The starting design is a 66-residue minibinder that lays two helices against its target, a rubredoxin-like domain-containing protein from Bacteroidota.

Target: MVTPHYTEEYYCTKCKESKNRFDVDKTWICPVCGSYVHIRIITEDKDQACIRILPKDLKPDDYILMNRNDQYRQIFAVKELDDKIQLNVEKYGSWRIPKNMYVLKLIGGWYIKKAGGKL

Starting binder: NEITEDDLEYIRTILSWIYLMMEDFFEGAEELFRRGDLEEIRDHVKNFISFALEELYLIYERLFLR

On the binder's first helix, Trp17, Leu20 and Met21 cover a largely nonpolar target patch formed by Trp95, Ile97, Pro98 and Met101. On the second, His44 and Asn47 meet target Tyr92, while Glu54 reaches the target loop from Asn67 to Asn69. All structures and binding outcomes here are computed, not measured. Each trial mutates the parent, meaning the best binder so far.

## Trial 1

Problem: Are Asp24Glu, Asp43Asn and Phe51Gly likely to harm binding?

Solution: Yes, the predicted harm is large. In the parent, the aspartates form salt bridges with target Arg96 and Arg73, and Phe51 rests on target Met101. The variant cannot be placed reliably, so its contacts are unknown. Glycine may both remove packing and destabilize the second helix.

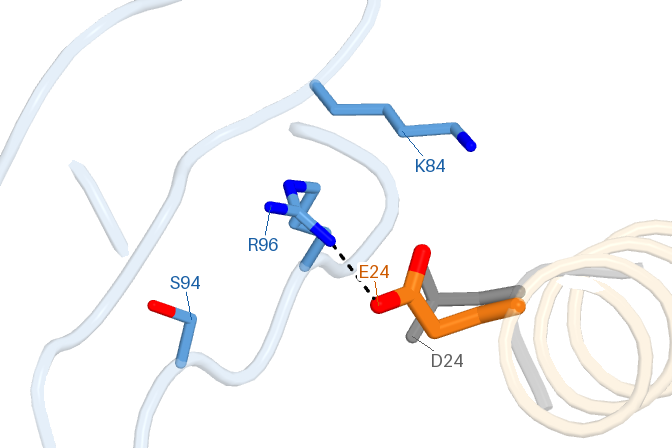
Asp24Glu, with the old side chain gray, the new one orange, and target Lys84, Ser94 and Arg96 blue. In every panel, a dashed line is a polar contact in that particular model; the text goes by what most predictions agree on, which may be fewer bonds.

## Trial 2

Problem: Would Asp43Leu with Glu54Leu be a step backward?

Solution: Yes, predicted binding worsens greatly. Leu43 trades the salt bridge to target Arg73 for packing against target Tyr92. Leu54 still touches target Arg68 but loses glutamate's salt bridge and hydrogen bonds to the loop. Nonpolar contact seems a poor substitute for these polar links.

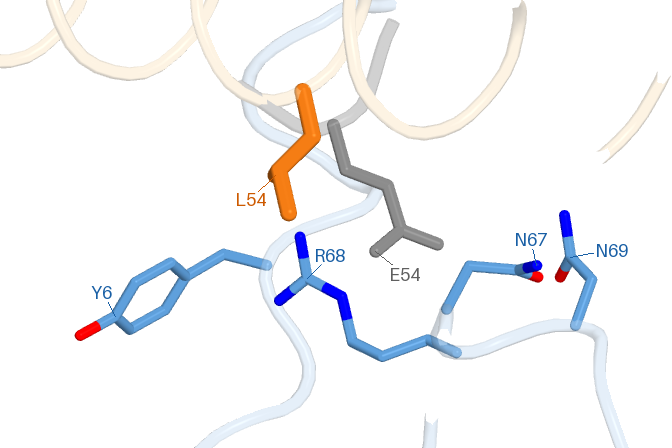
Glu54Leu beside target Tyr6, Asn67, Arg68 and Asn69.

## Trial 3

Problem: In which direction, if any, do Asn47Arg, Glu54Gly and Arg66Lys move binding?

Solution: Sharply downward, in the prediction. Gly54 has no side chain to hold the target loop, Arg47 brings positive charge near target Arg73, and Lys66 only grazes target Phe22. Lost bonds, repulsion and lost packing could all contribute.

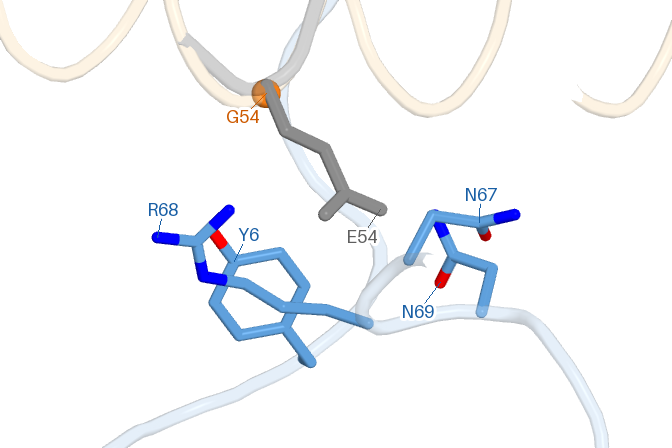
Glu54Gly with target Tyr6, Asn67, Arg68 and Asn69.

## Trial 4

Problem: Are Asp6Leu and Glu61Pro likely to reinforce the interaction?

Solution: No, they are predicted to undermine it severely. They remove the acids that pair with target Lys26 and Arg21, and no dependable bound arrangement emerges. Proline, lacking a backbone NH, may also distort the second helix.

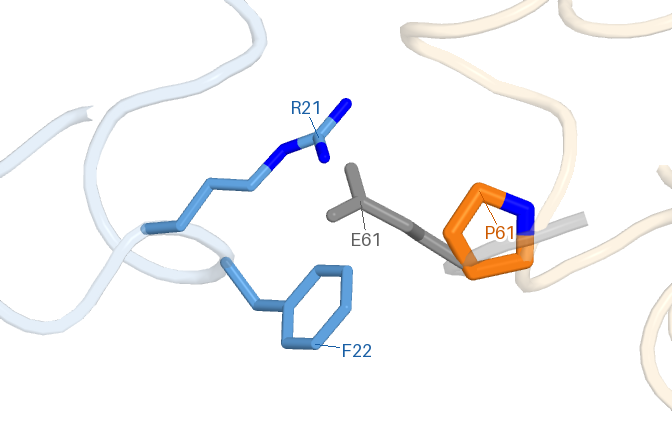
Glu61Pro near target Arg21 and Phe22.

## Trial 5

Problem: Is binding likely to suffer from His44Tyr, Ser50Thr and Glu54Tyr?

Solution: Yes, it is expected to suffer badly. Thr50 preserves contact with target Asn67, but Tyr44 loses histidine's hydrogen bond to the target Tyr92 backbone. Tyr54 hydrogen bonds to target Arg68 yet, being neutral, cannot replace the salt bridge.

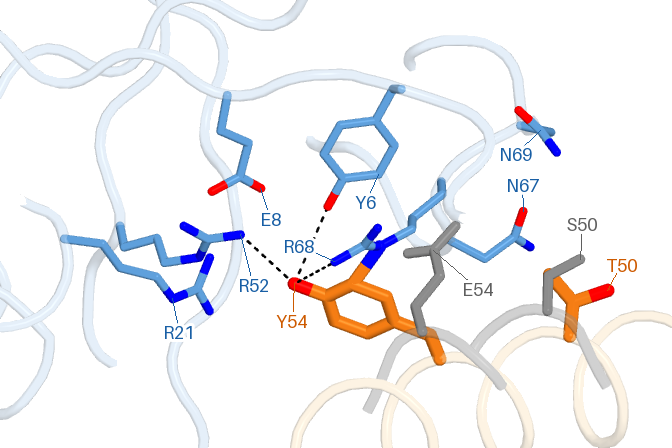
Glu54Tyr and Ser50Thr among target residues including Tyr6, Asn67 and Arg68.

## Trial 6

Problem: Would Asp43Ala, Glu54Ile and Leu58Lys set this binder back?

Solution: Yes, modelled binding is much worse. Ala43 and Ile54 settle against target Tyr92 and target Pro4 and Tyr6, respectively, while Lys58 makes little contact. As in trial 2, packing apparently fails to repay two lost salt bridges.

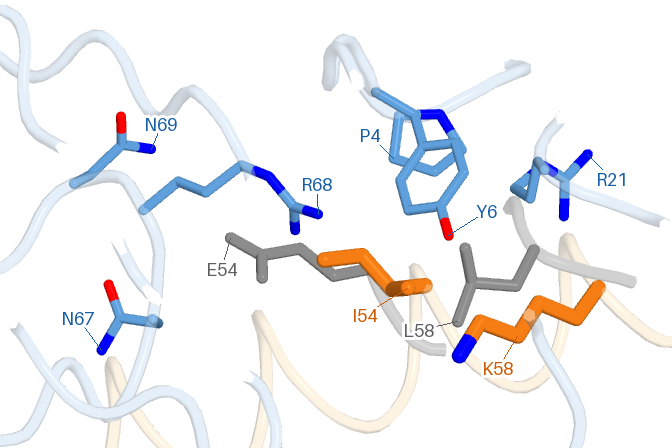
Glu54Ile and Leu58Lys near target Pro4, Tyr6, Arg21 and Arg68.

## Trial 7

Problem: Which way, if either, does binding shift with Tyr10Lys, His44Met and Asn47Met?

Solution: Computed binding drops steeply. Lys10 bonds to the backbone of target Asp25 but loses tyrosine's bond to target Arg21. Met47 keeps asparagine's packing partners, whereas Met44 nearly lets go of target Tyr92. The lost hydrogen bonds are plausible causes.

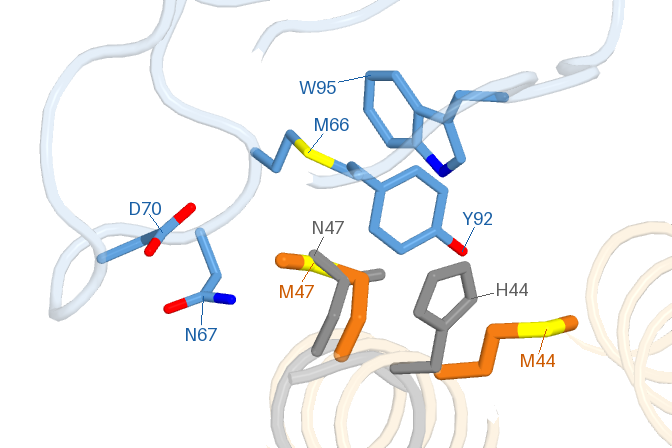
Asn47Met and His44Met beside target Met66, Tyr92 and Trp95.

## Trial 8

Problem: Is the interaction likely to be strengthened by Met21Leu and Glu54Ala?

Solution: No, it is predicted to be far weaker. Leu21 retains methionine's partners and adds target Pro98, but Ala54 only brushes target Tyr6 and Arg68. The contacts make position 54 the likelier cause.

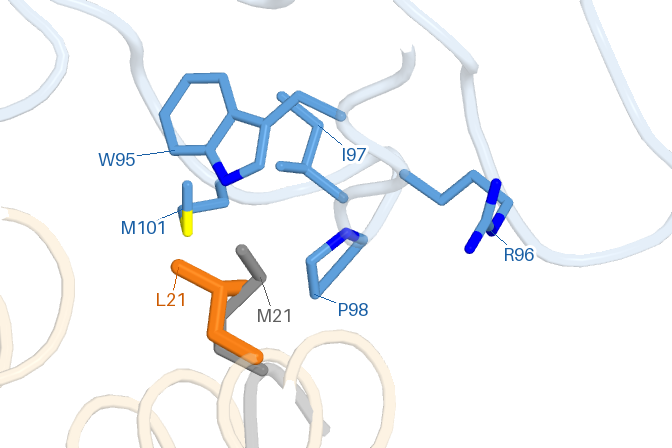
Met21Leu against target Trp95, Ile97, Pro98 and Met101.

## Trial 9

Problem: Are His44Leu and Asn47Arg likely to be harmful?

Solution: Yes, predicted binding weakens. Arg47 gains a salt bridge to target Asp70 but sits near the like charge of target Arg73, which may offset it. Leu44 cannot hydrogen bond to the target Tyr92 backbone as histidine does.

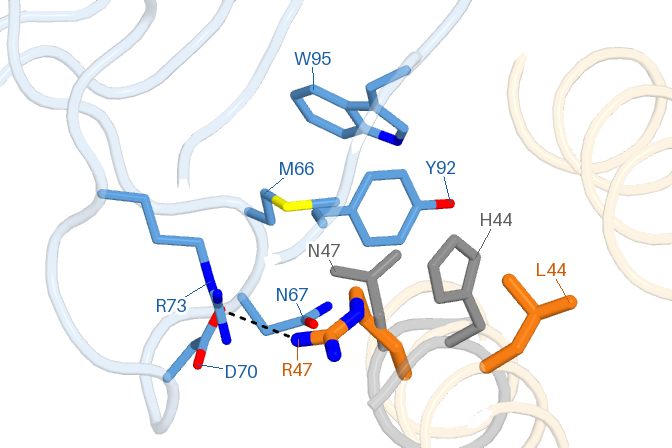
Asn47Arg and His44Leu near target Asp70, Arg73 and Tyr92.

## Trial 10

Problem: Would Ser50Asn with Phe51Val lose ground?

Solution: Yes, computed binding worsens. Asn50 hardly reaches target Asn67, and Val51 exchanges target Met101 for target Met66 and Trp95. The smaller valine may fill this nonpolar surface less well than an aromatic ring.

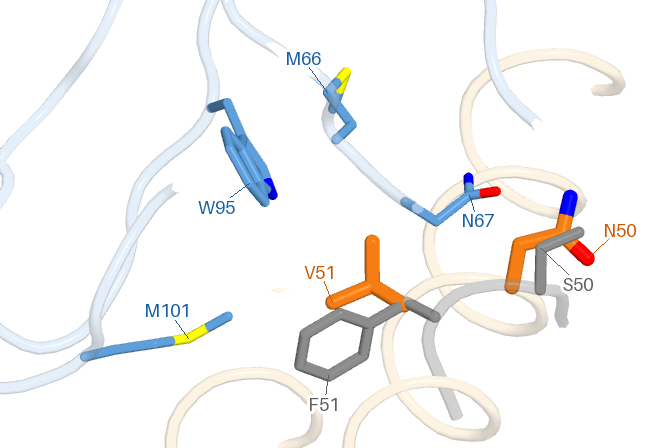
Phe51Val and Ser50Asn with target Met66, Asn67, Trp95 and Met101.

## Trial 11

Problem: What is the direction of any binding change with Asn47Lys and Arg62Gln?

Solution: Downward: modelled binding deteriorates. Like arginine, Lys47 meets both attraction from target Asp70 and repulsion from target Arg73. Gln62 leans on target Phe22 but forfeits the salt bridge to target Asp25.

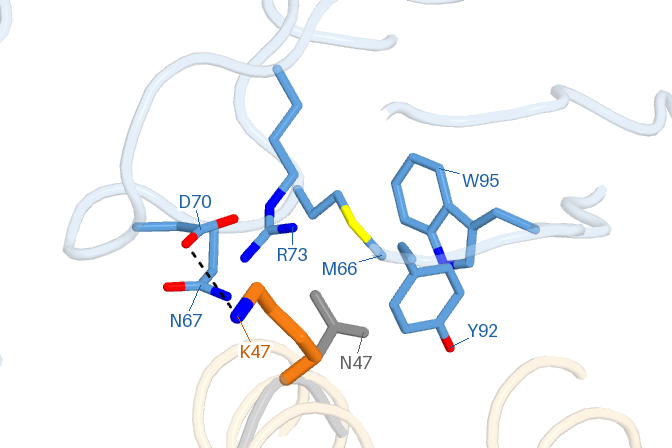
Asn47Lys near target Asp70, Arg73 and Tyr92.

## Trial 12

Problem: Should Met21Ala, Asp43Glu and Leu65Val reinforce the interaction?

Solution: No, a large loss is predicted. Ala21 no longer reaches target Trp95, Ile97 and Met101, probably leaving a gap. Glu43 keeps the bridge to target Arg73 but approaches negatively charged target Asp70. Val65 loses only a marginal contact.

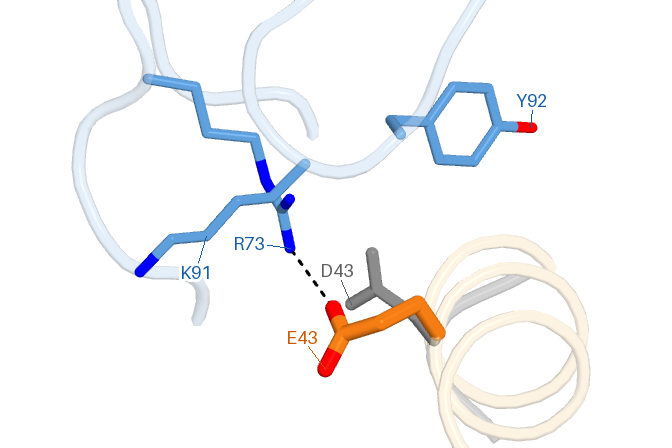
Asp43Glu beside target Arg73, Lys91 and Tyr92.

## Trial 13

Problem: Are Leu20Ile, Glu27Val and Tyr57Leu likely to hurt binding?

Solution: Yes, weaker binding is expected. Ile20 and Leu57 still meet target Pro98 and Pro4, respectively, and Val27 loses just a faint touch on target Arg96. These contacts explain little, although binder Asn47 and Glu61 also lose packing.

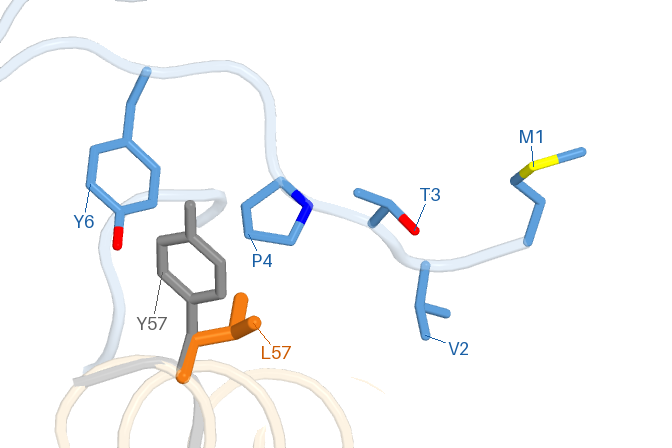
Tyr57Leu near target Thr3, Pro4 and Tyr6.

## Trial 14

Problem: Would Trp17Met with Tyr60Met be a step backward?

Solution: Yes, a long one for predicted binding. Met17 touches the same residues as tryptophan but lacks its broad ring and its hydrogen bond to target Asn100. Met60 loses contact with target Met1, so either mutation could be responsible.

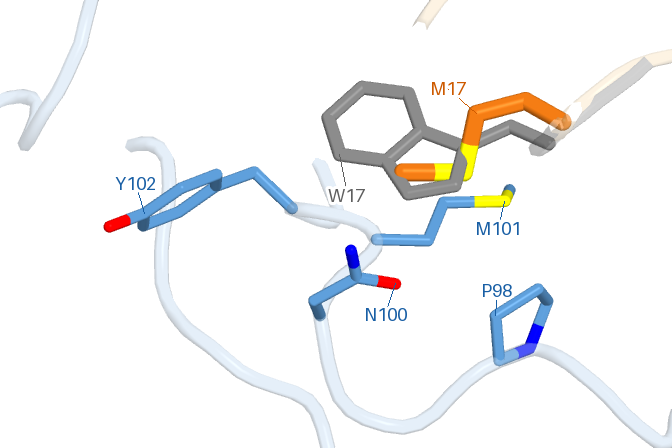
Trp17Met against target Pro98, Asn100, Met101 and Tyr102.

## Trial 15

Problem: In which direction, if any, do Gly28Lys and Ser50Tyr take binding?

Solution: Upward: predicted binding improves, and both mutations join the parent. Where glycine has no lasting contact, Lys28 reaches from the first helix to hydrogen bond with target Tyr92 and the target Ser94 backbone. Tyr50 keeps target Asn67 and adds target His5 and Asn69. Both longer side chains seem to engage unused surface, though their shares cannot be separated.

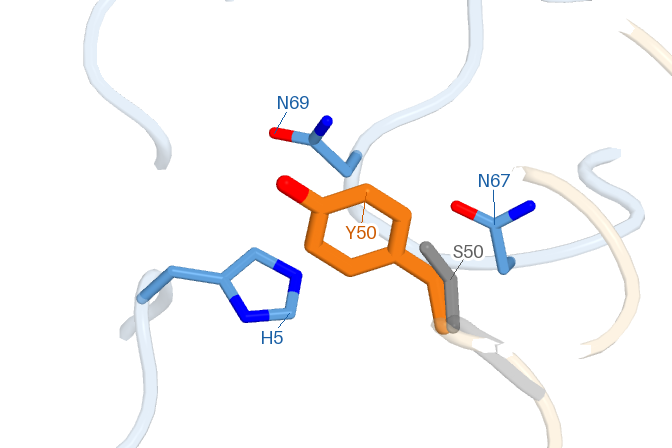
Ser50Tyr with target His5, Asn67 and Asn69.

## Trial 16

Problem: Are Glu54Asp, Glu55Gln and Leu65Glu likely to strengthen the interaction?

Solution: No, it is predicted to stay about the same, and the parent is kept. The shorter Asp54 gives up target His5 and Tyr6 but retains the salt bridge and backbone hydrogen bond with target Arg68, suggesting that the carboxylate matters most. Positions 55 and 65 have little contact before or after.

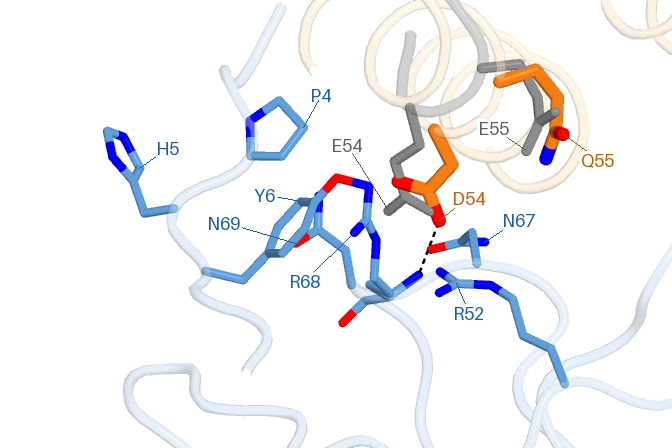
Glu54Asp and Glu55Gln near target His5, Tyr6, Arg52 and Arg68.

## Trial 17

Problem: Are Glu55Val and Tyr60Trp likely to damage binding?

Solution: Yes, the computed damage is severe. Neither new side chain holds the target steadily, and in this parent their predecessors have at most faint contact. Direct contacts do not explain the loss.

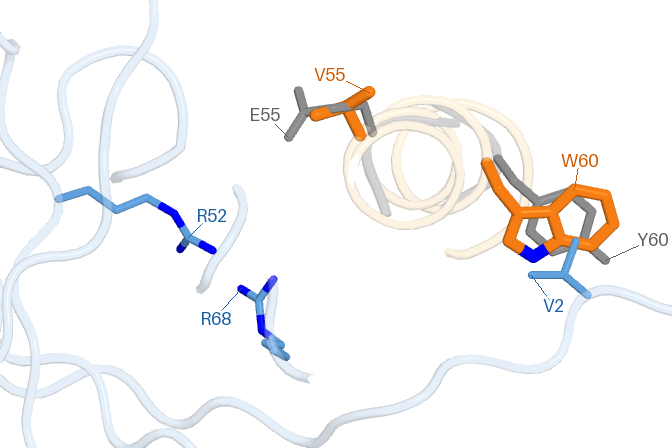
Tyr60Trp and Glu55Val with target Val2, Arg52 and Arg68.

## Trial 18

Problem: Would Val45Ile with Glu54Asp be a setback?

Solution: No, modelled binding roughly stands still, and the parent stays. Position 45 remains off the interface, and Asp54 again holds target Arg68, supporting the idea that either acid serves.

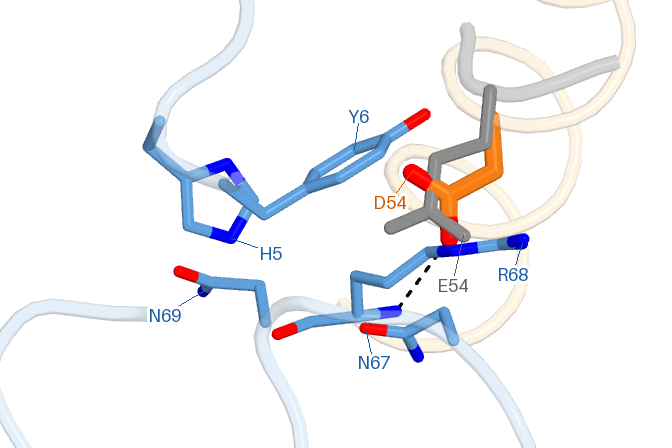
Glu54Asp beside target His5, Tyr6, Asn67, Arg68 and Asn69.

## Trial 19

Problem: Which way, if either, does binding go with Phe33Tyr, Glu54Asp and Glu55Lys?

Solution: Upward: computed binding improves, and all three mutations are kept. Asp54 holds target Arg68 and adds a hydrogen bond from its own backbone. Lys55 skims target Met101 and Tyr102, where glutamate skims target Arg52 and Arg68, and position 33 stays off the interface. Since two other Asp54 variants are neutral, Lys55 or Tyr33 probably contributes, but their contacts do not show how.

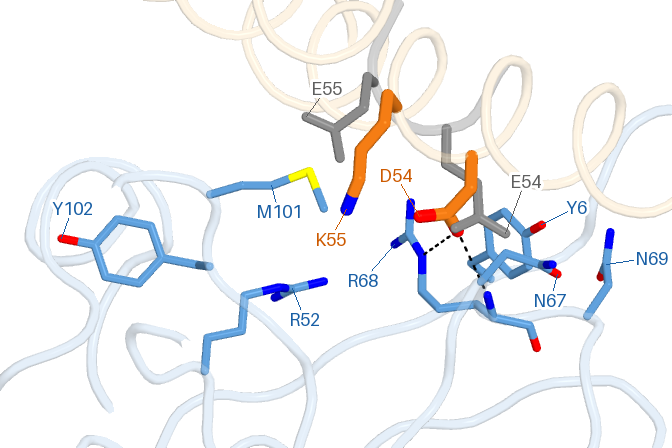
Glu54Asp and Glu55Lys near target Arg52, Arg68, Met101 and Tyr102.

## What the target favors

The best design overall is: NEITEDDLEYIRTILSWIYLMMEDFFEKAEELYRRGDLEEIRDHVKNFIYFALDKLYLIYERLFLR

It carries Gly28Lys, Phe33Tyr, Ser50Tyr, Glu54Asp and Glu55Lys. Its predicted binding is far better than the starting design's, and its interface is modelled with confidence.

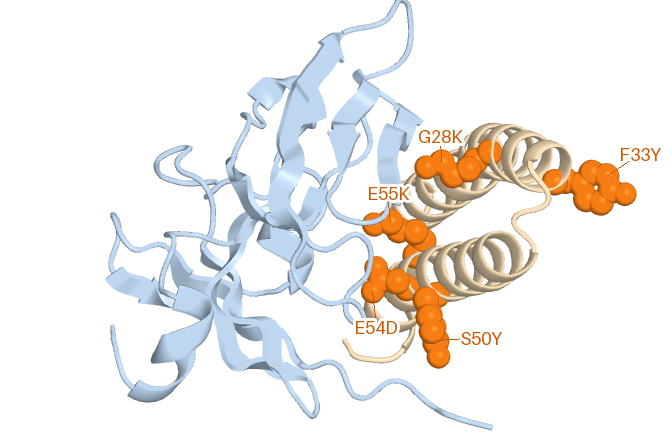
The final complex, with the target pale blue, the binder pale orange and the mutated side chains as orange spheres.

Because every trial combines mutations, preferences at single positions are inferences. Most consistently, the predictions favor an acid at binder position 54, facing target Arg68: glutamate and aspartate both serve, while every variant with an uncharged residue there fares much worse. They also favor substantial nonpolar side chains at 17, 20, 21 and 51 over the target patch from Trp95 to Met101, with Trp17 adding a hydrogen bond to target Asn100.

Around target Tyr92, the favored binder residues are Lys28, His44 and Asn47. Tyr50 arrives with a gain, though it is not among the final design's main contacts. Toward the other end, binder Asp6, Tyr10, Glu61 and Arg62 supply complementary charges and hydrogen bonding for target Arg21, Asp25 and Lys26.

The predictions argue against a positive charge at binder position 47 near target Arg73, a nonpolar residue at 44, a tiny one at 21, and glycine or proline on the second helix's binding face. Replacing binder Tyr60 also looks risky, for reasons the contacts leave unclear.